# Fitting a minibinder to a strand edge of a DUF2147 protein

An exposed β-strand edge offers backbone hydrogen bonds, but a partner that takes them must also accommodate the greasy and charged side chains alongside. That is the problem a 65-residue minibinder faces on the DUF2147 domain-containing protein of Aureimonas endophytica. All structures and binding effects here are computed, and none has been tested experimentally.

Target sequence: MAAPPKPADETVDGGAIARPCEVTMTRRLLAVLLAVSALGHPAAAAEPILGDWLIPNGEIATAKACGPSFCIIAASGKYKGRQVARVSGTAPLYLGEVIDPTTGKSYEGSAKVEGASLTLKGCAFKIVCRSHVWKRR

Starting binder: QPFSGKGFFSYFGIDYEFEVNENLILSPKEIKQAIEIAKSLYKNGQYEDYIKLKDFIIKQLKKQQ

Structure prediction before any mutation:
């Protein structure tokens, strides 16, 4: 793969047309972006919400990063592959929406992670809420 | 439409906590929404949850008159 040589040194000595004048700055920006990518990604694996959770019904759900949020996906059973939550923030309380996989309906909700427990809560019109406690697998 | 009775989170299991947000003061529109939720709970056999919500709705109606 020749990507590093080309961004790193190709336009240093050139007087090229439409050269990215930012070649040096672009190389440093690319190097910073590459370094930031290498440095910035390990932290997402450390968030307490991430990983596999045992739902009280015996199925597994997996929480993973999805852009600036965390998506929780059914990992087993009839609805494998369906998203059941999208929440954001930091431990212990993540806010967002919860999706009932049987209907596809979304509810205002939260995920609260306390040790090996995740409490998933969904609310209808803020009037009533239902919550379940999941256990880390 | 309010959530379906058994469909709302029933996928995740029968061991759940149910809450009514009793600090709310409901508008007439929100009382209609609460009534529809209560009808769904009753239709789907969730009678304990139905009773909790029904009691809250009655309190809200008394506050209006």

Initially, binder residues 17–21 pair with target residues 127–131, a loop carrying binder F8, F9, Y11 and F12 lies across the target's sheet, and the binder's helices meet target F125, I127 and V128. Each variant is built on, and compared with, the current lead, beginning with this design.

## F18M + A34V

Binder F18, on the strand, rests against target V128, while A34 in the first helix meets target I127. Together the swaps are predicted to destabilize the complex severely. Both new residues keep those partners, but binder N21 loses its hydrogen bond to the backbone of target K126. The altered shapes may shift the strand, though neither swap can be singled out.

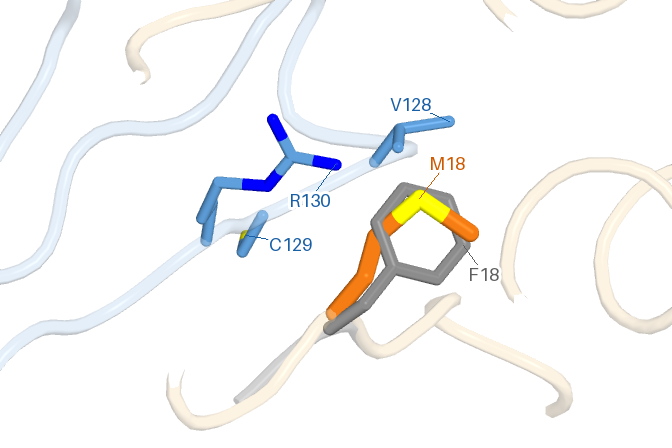
F18M beside target V128, C129 and R130, with the old side chain gray, the new one orange and target residues blue. Each close-up shows one of several predicted models, with close polar atoms joined by dashes; the text counts only contacts that most of the models share.

## E17K + Q33L

Binder E17 pairs through its backbone with target S131, and helical Q33 lies against target F125. This variant is predicted to stabilize the complex and becomes the current lead. Both contacts persist. Leucine plausibly suits the aromatic ring better than a polar amide does, but its contribution cannot be separated from the charge reversal.

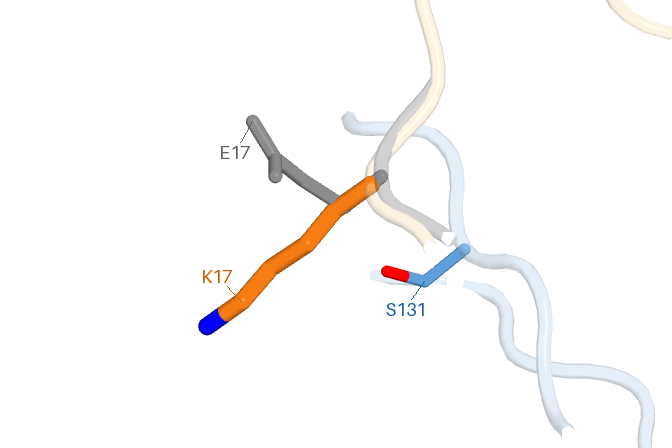
E17K next to target S131.

## F9Y

Binder loop residue F9 nestles among target V98, L120, K121, G122, R130 and H132. Adding a hydroxyl is predicted to destabilize the complex. Tyrosine retains only G122, R130 and H132, suggesting that its polar tip is poorly accommodated near hydrophobic V98 and L120.

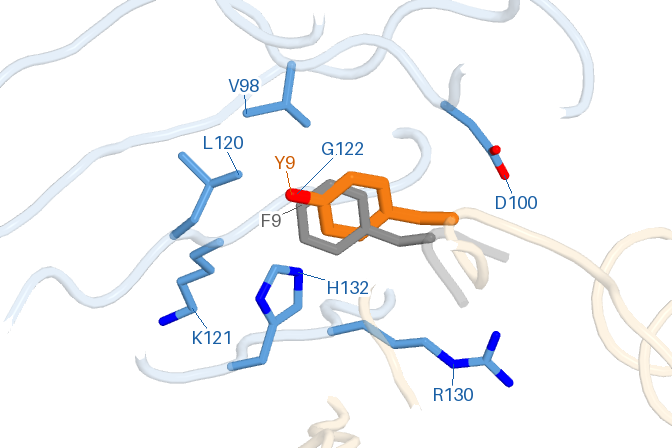
F9Y among target V98, L120, G122, R130 and H132.

## F12Y + G13F

In the same loop, F12 contacts target I55, V84, L120, H132 and W134 and shares a backbone hydrogen bond with N57. The backbone of binder G13 bonds to target H132. The prediction is a much less stable complex. Y12 packs only against target I55 and V84 and loses the N57 bond, while F13 leans on target H132. Either the hydroxyl or the loss of glycine's flexibility could unseat the loop.

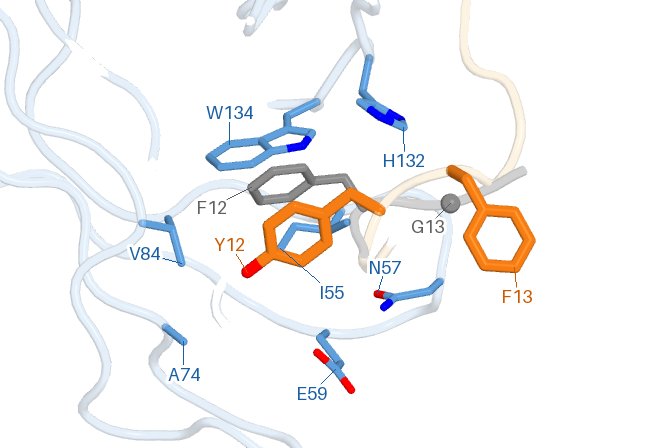
F12Y + G13F with target I55, N57, V84, H132 and W134.

## K17Q + L24A + L41F

Binder K17 pairs with target S131, loop residue L24 touches target K126, and helical L41 just grazes target R130. The trio is predicted to destabilize the complex greatly. Q17 loses the backbone pairing, A24 hardly reaches K126, and F41 finds no lasting partner. A loosened strand and reduced packing may both contribute.

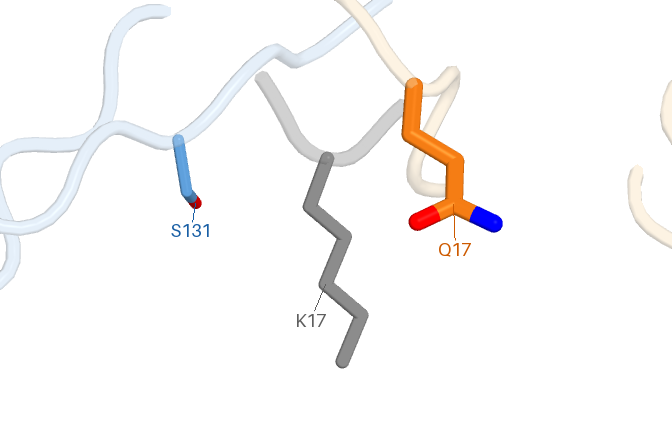
K17Q alongside target S131.

## Q1L + F12Q

The binder's terminal Q1 only brushes target K105, whereas F12 occupies the hydrophobic patch around target I55, V84 and W134. A large destabilization is predicted. Neither replacement holds on to the target, and binder F9 slips off target R130 and H132. Trading a well-packed ring for an amide is the likelier cause, although that swap is not tested alone.

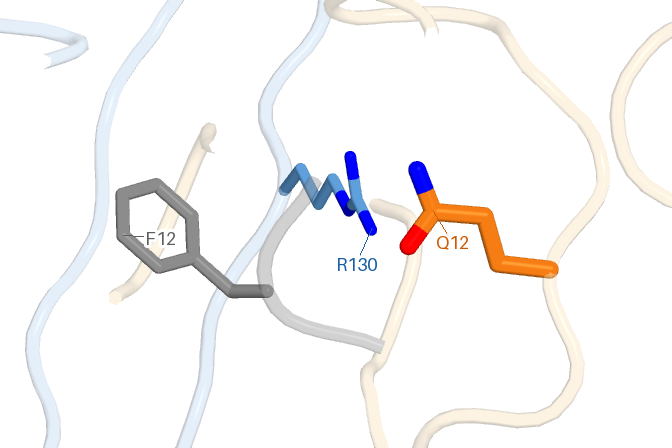
F12Q with target R130, the old binder superimposed on the new pose.

## F18Y

This swap adds a hydroxyl to the binder strand's ring that sits on target V128. It is predicted to destabilize the complex sharply. The binder can no longer be placed reliably, so there are no contacts to explain the result. One possibility is that this position has no room or partner for a polar tip.

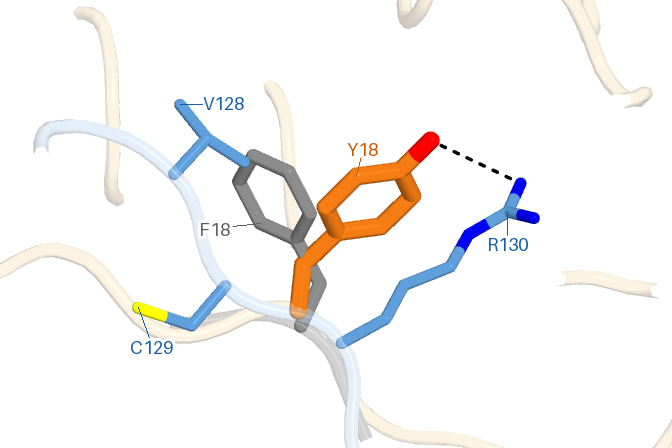
F18Y near target V128, C129 and R130.

## F8Y + Y16Q + F18M

Binder F8 touches target Y107, C123, A124 and V128 through R130. Loop residue Y16 lies against target R130 and H132, hydrogen-bonding to the arginine, and binder F18 covers target V128. The complex is predicted to be strongly destabilized. Y8 keeps only Y107 and R130, Q16 shifts toward target S131, and M18 stays on V128. The lost packing at position 8 is suggestive, but any of the three could be responsible.

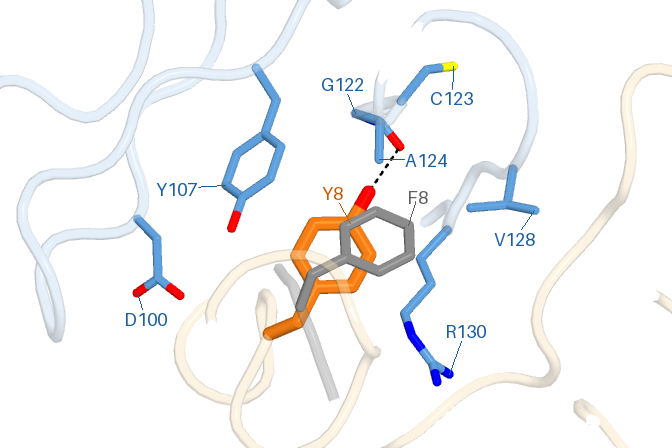
F8Y amid target Y107, C123, A124, V128 and R130.

## F9M

Here a flexible thioether replaces the binder ring lying among target V98, L120, K121, G122, R130 and H132. Methionine is predicted to stabilize the complex, and it joins E17K + Q33L in the current lead. M9 itself touches just target Y107 and G122, but binder F8 gains target G122 and binder F12 gains target V98. A slimmer nonpolar chain may let the neighboring rings settle.

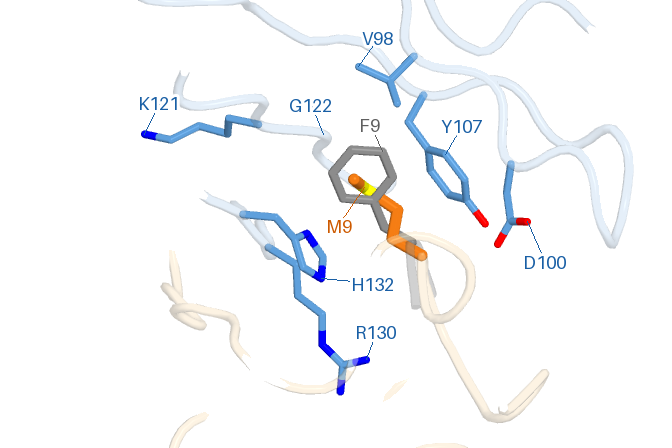
F9M with target V98, Y107, G122 and H132.

## G5S + I14P + D55K

In the current lead, binder loop residues G5 and I14 and second-helix residue D55 make no persistent target contact. The combination is predicted to stabilize the complex, so all three swaps are carried forward. The S5 backbone bonds to target R130, as glycine's did in the starting design, while P14 and K55 stay off the target. Serine and proline both restrict the backbone and might preorganize the loop, but the individual effects are unresolved.

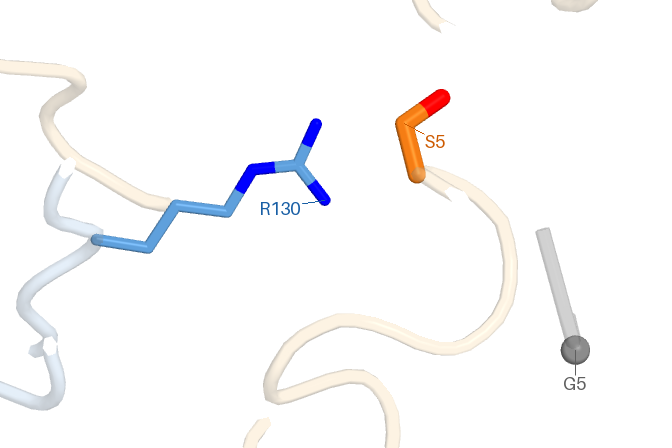
G5S by target R130, with the old binder overlaid on the new pose.

## K17T

Binder K17 engages target S131 through the main chain. With threonine, the predicted stability is essentially unchanged, and the current lead keeps lysine. The backbone bond survives, which suggests that the pairing matters more here than a positive charge.

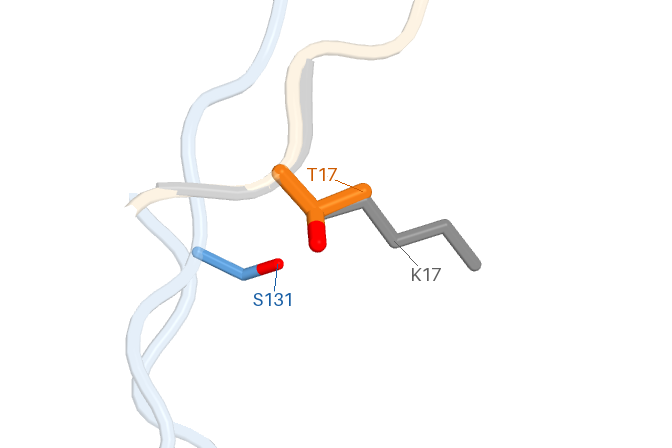
K17T opposite target S131.

## N21P + L24I

Just beyond the strand, binder N21 hydrogen-bonds to the backbones of target K126 and I127, and binder L24 rests on both residues. These swaps are predicted to destabilize the complex substantially. P21 touches I127 but makes neither bond, and I24 keeps only K126. Proline lacks both a backbone NH and asparagine's amide, so it probably frays this end of the pairing, with isoleucine perhaps adding to the cost.

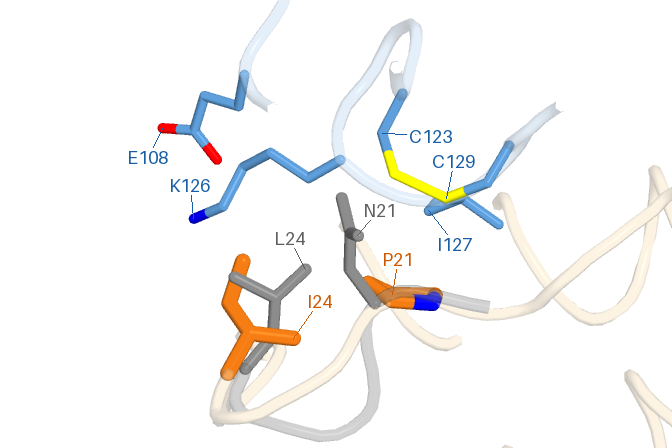
N21P + L24I near target K126 and I127, the old binder superimposed on the new pose.

## M9F

Binder M9 now contacts target V98, Y107, G122 and R130. Restoring phenylalanine is predicted to destabilize the complex. The ring reaches target L120, K121 and H132 and its backbone bonds to target D100, but binder S10 and Y11 lose their own backbone bonds to D100. The broader footprint seems to come at the neighbors' expense, consistent with F9M.

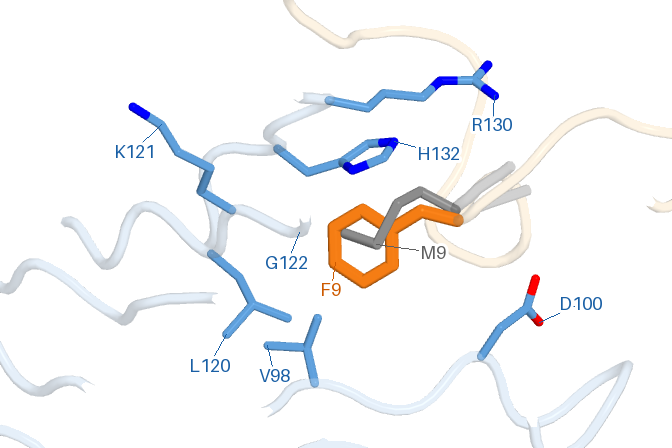
M9F among target V98, D100, L120, K121 and H132.

## S10N + F18L + E19I

Binder loop residue S10 bonds to target D100 through both backbone and side chain. On the strand, F18 meets target V128, and E19 pairs with target C129 while forming a salt bridge to target K121. Predicted stability falls steeply. N10 bonds to target R130 instead of D100, L18 stays on V128, and I19 keeps the pairing without the salt bridge. The lost polar links offer a reasonable explanation, though removing the ring may matter too.

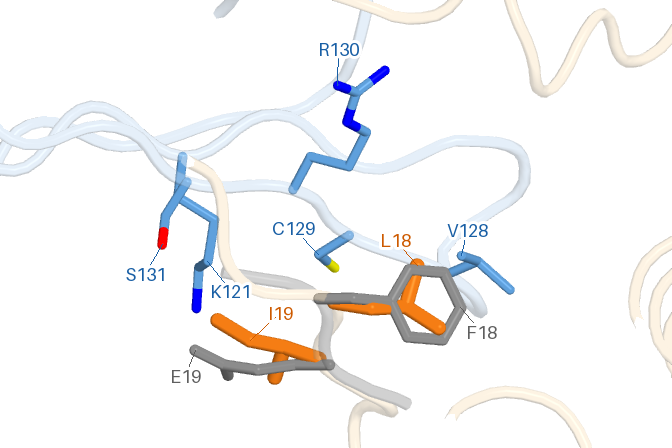
E19I + F18L against target K121, V128 and C129.

## G13H + E19Q + Q46Y

Binder G13 bonds through its backbone to target H132, E19 forms the salt bridge with target K121, and Q46, between the helices, hydrogen-bonds to target R130. This set is predicted to destabilize the complex heavily. H13 keeps its bond and adds target P56, but Q19 loses the salt bridge and Y46 only skims R130. Weaker polar pairing or a crowded loop could each account for it.

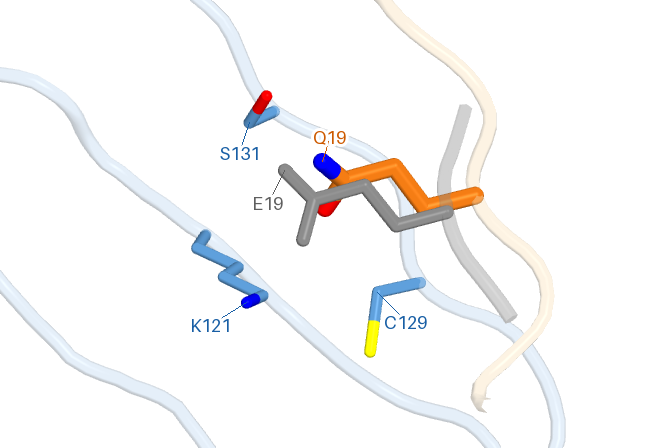
E19Q with target K121, C129 and S131.

## F8Y + K17E

Binder F8 is surrounded by target Y107, G122 through A124 and V128 through R130, while binder K17 pairs with target S131. Major destabilization is predicted. E17 preserves the pairing, but Y8 touches only target Y107 and H132. Both variants containing Y8 thus lose much of the ring's packing, which hints at a misfitting hydroxyl without excluding a cost from the charge reversal.

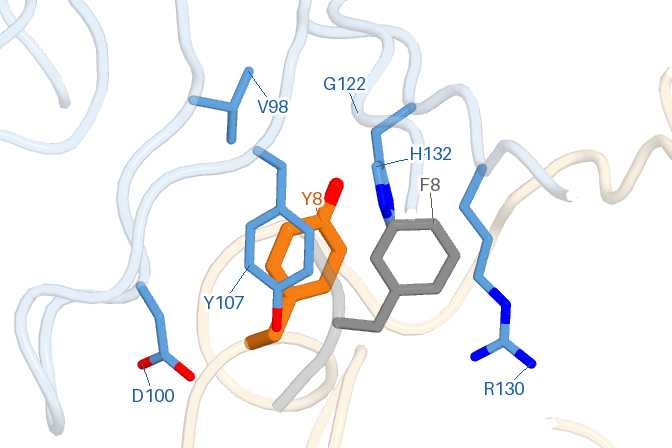
F8Y near target Y107, G122, R130 and H132, with the old binder overlaid on the new pose.

## Y16R + L24A + D49N

Binder Y16 hydrogen-bonds to target R130, and D49 in the second helix forms a salt bridge with it. Binder L24 covers target K126 and I127. The swaps are predicted to leave the complex far less stable. R16 makes only a backbone bond to R130, N49 disengages, and A24 scarcely meets K126. Adding a positive charge near R130 while removing its counterion is probably unfavorable, and the shortened side chain at 24 may compound it.

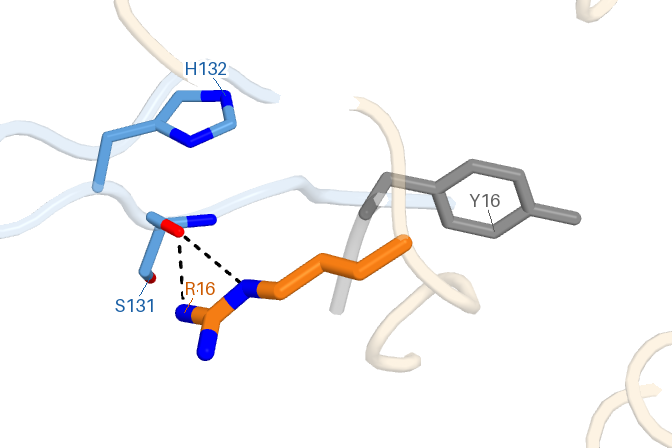
Y16R beside target S131 and H132, the old binder superimposed on the new pose.

## The design with G5S + F9M + I14P + E17K + Q33L + D55K

The best design overall carries these six swaps and is predicted to form a far more stable complex than the starting binder, with a confidently modeled interface.

Final binder: QPFSSKGFMSYFGPDYKFEVNENLILSPKEIKLAIEIAKSLYKNGQYEDYIKLKKFIIKQLKKQQ

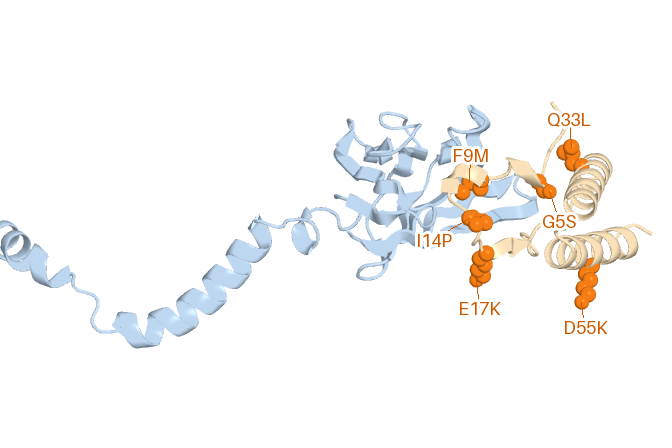
The whole final complex, with the target pale blue, the binder pale orange and side chains that differ from the start as orange spheres.

## What this target wants from a binder

The predictions favor a binder loop with phenylalanines at 8 and 12 and methionine at 9. Position 9 has the cleanest evidence: methionine outperforms phenylalanine, which outperforms tyrosine, so touching more of the target is not automatically better. Glycine at 13 appears worth keeping, though it is only replaced alongside other swaps.

Along the binder's strand, the models favor intact backbone pairing at 17, 19 and 21, with lysine or threonine at 17 and phenylalanine at 18. Nonpolar binder residues L24, L33, A34, I37 and L53 cover target residues 125–128. The favored design also supplies polar partners: binder S10 for target D100, binder E19 for target K121, and binder Y16, Q46 and D49 for target R130.

The predictions argue directly against tyrosine at binder positions 9 and 18. Less decisively, because the swaps come in groups, they disfavor polar replacements at 8 and 12, proline at 21, alanine at 24, and removal of the acids facing target K121 and R130.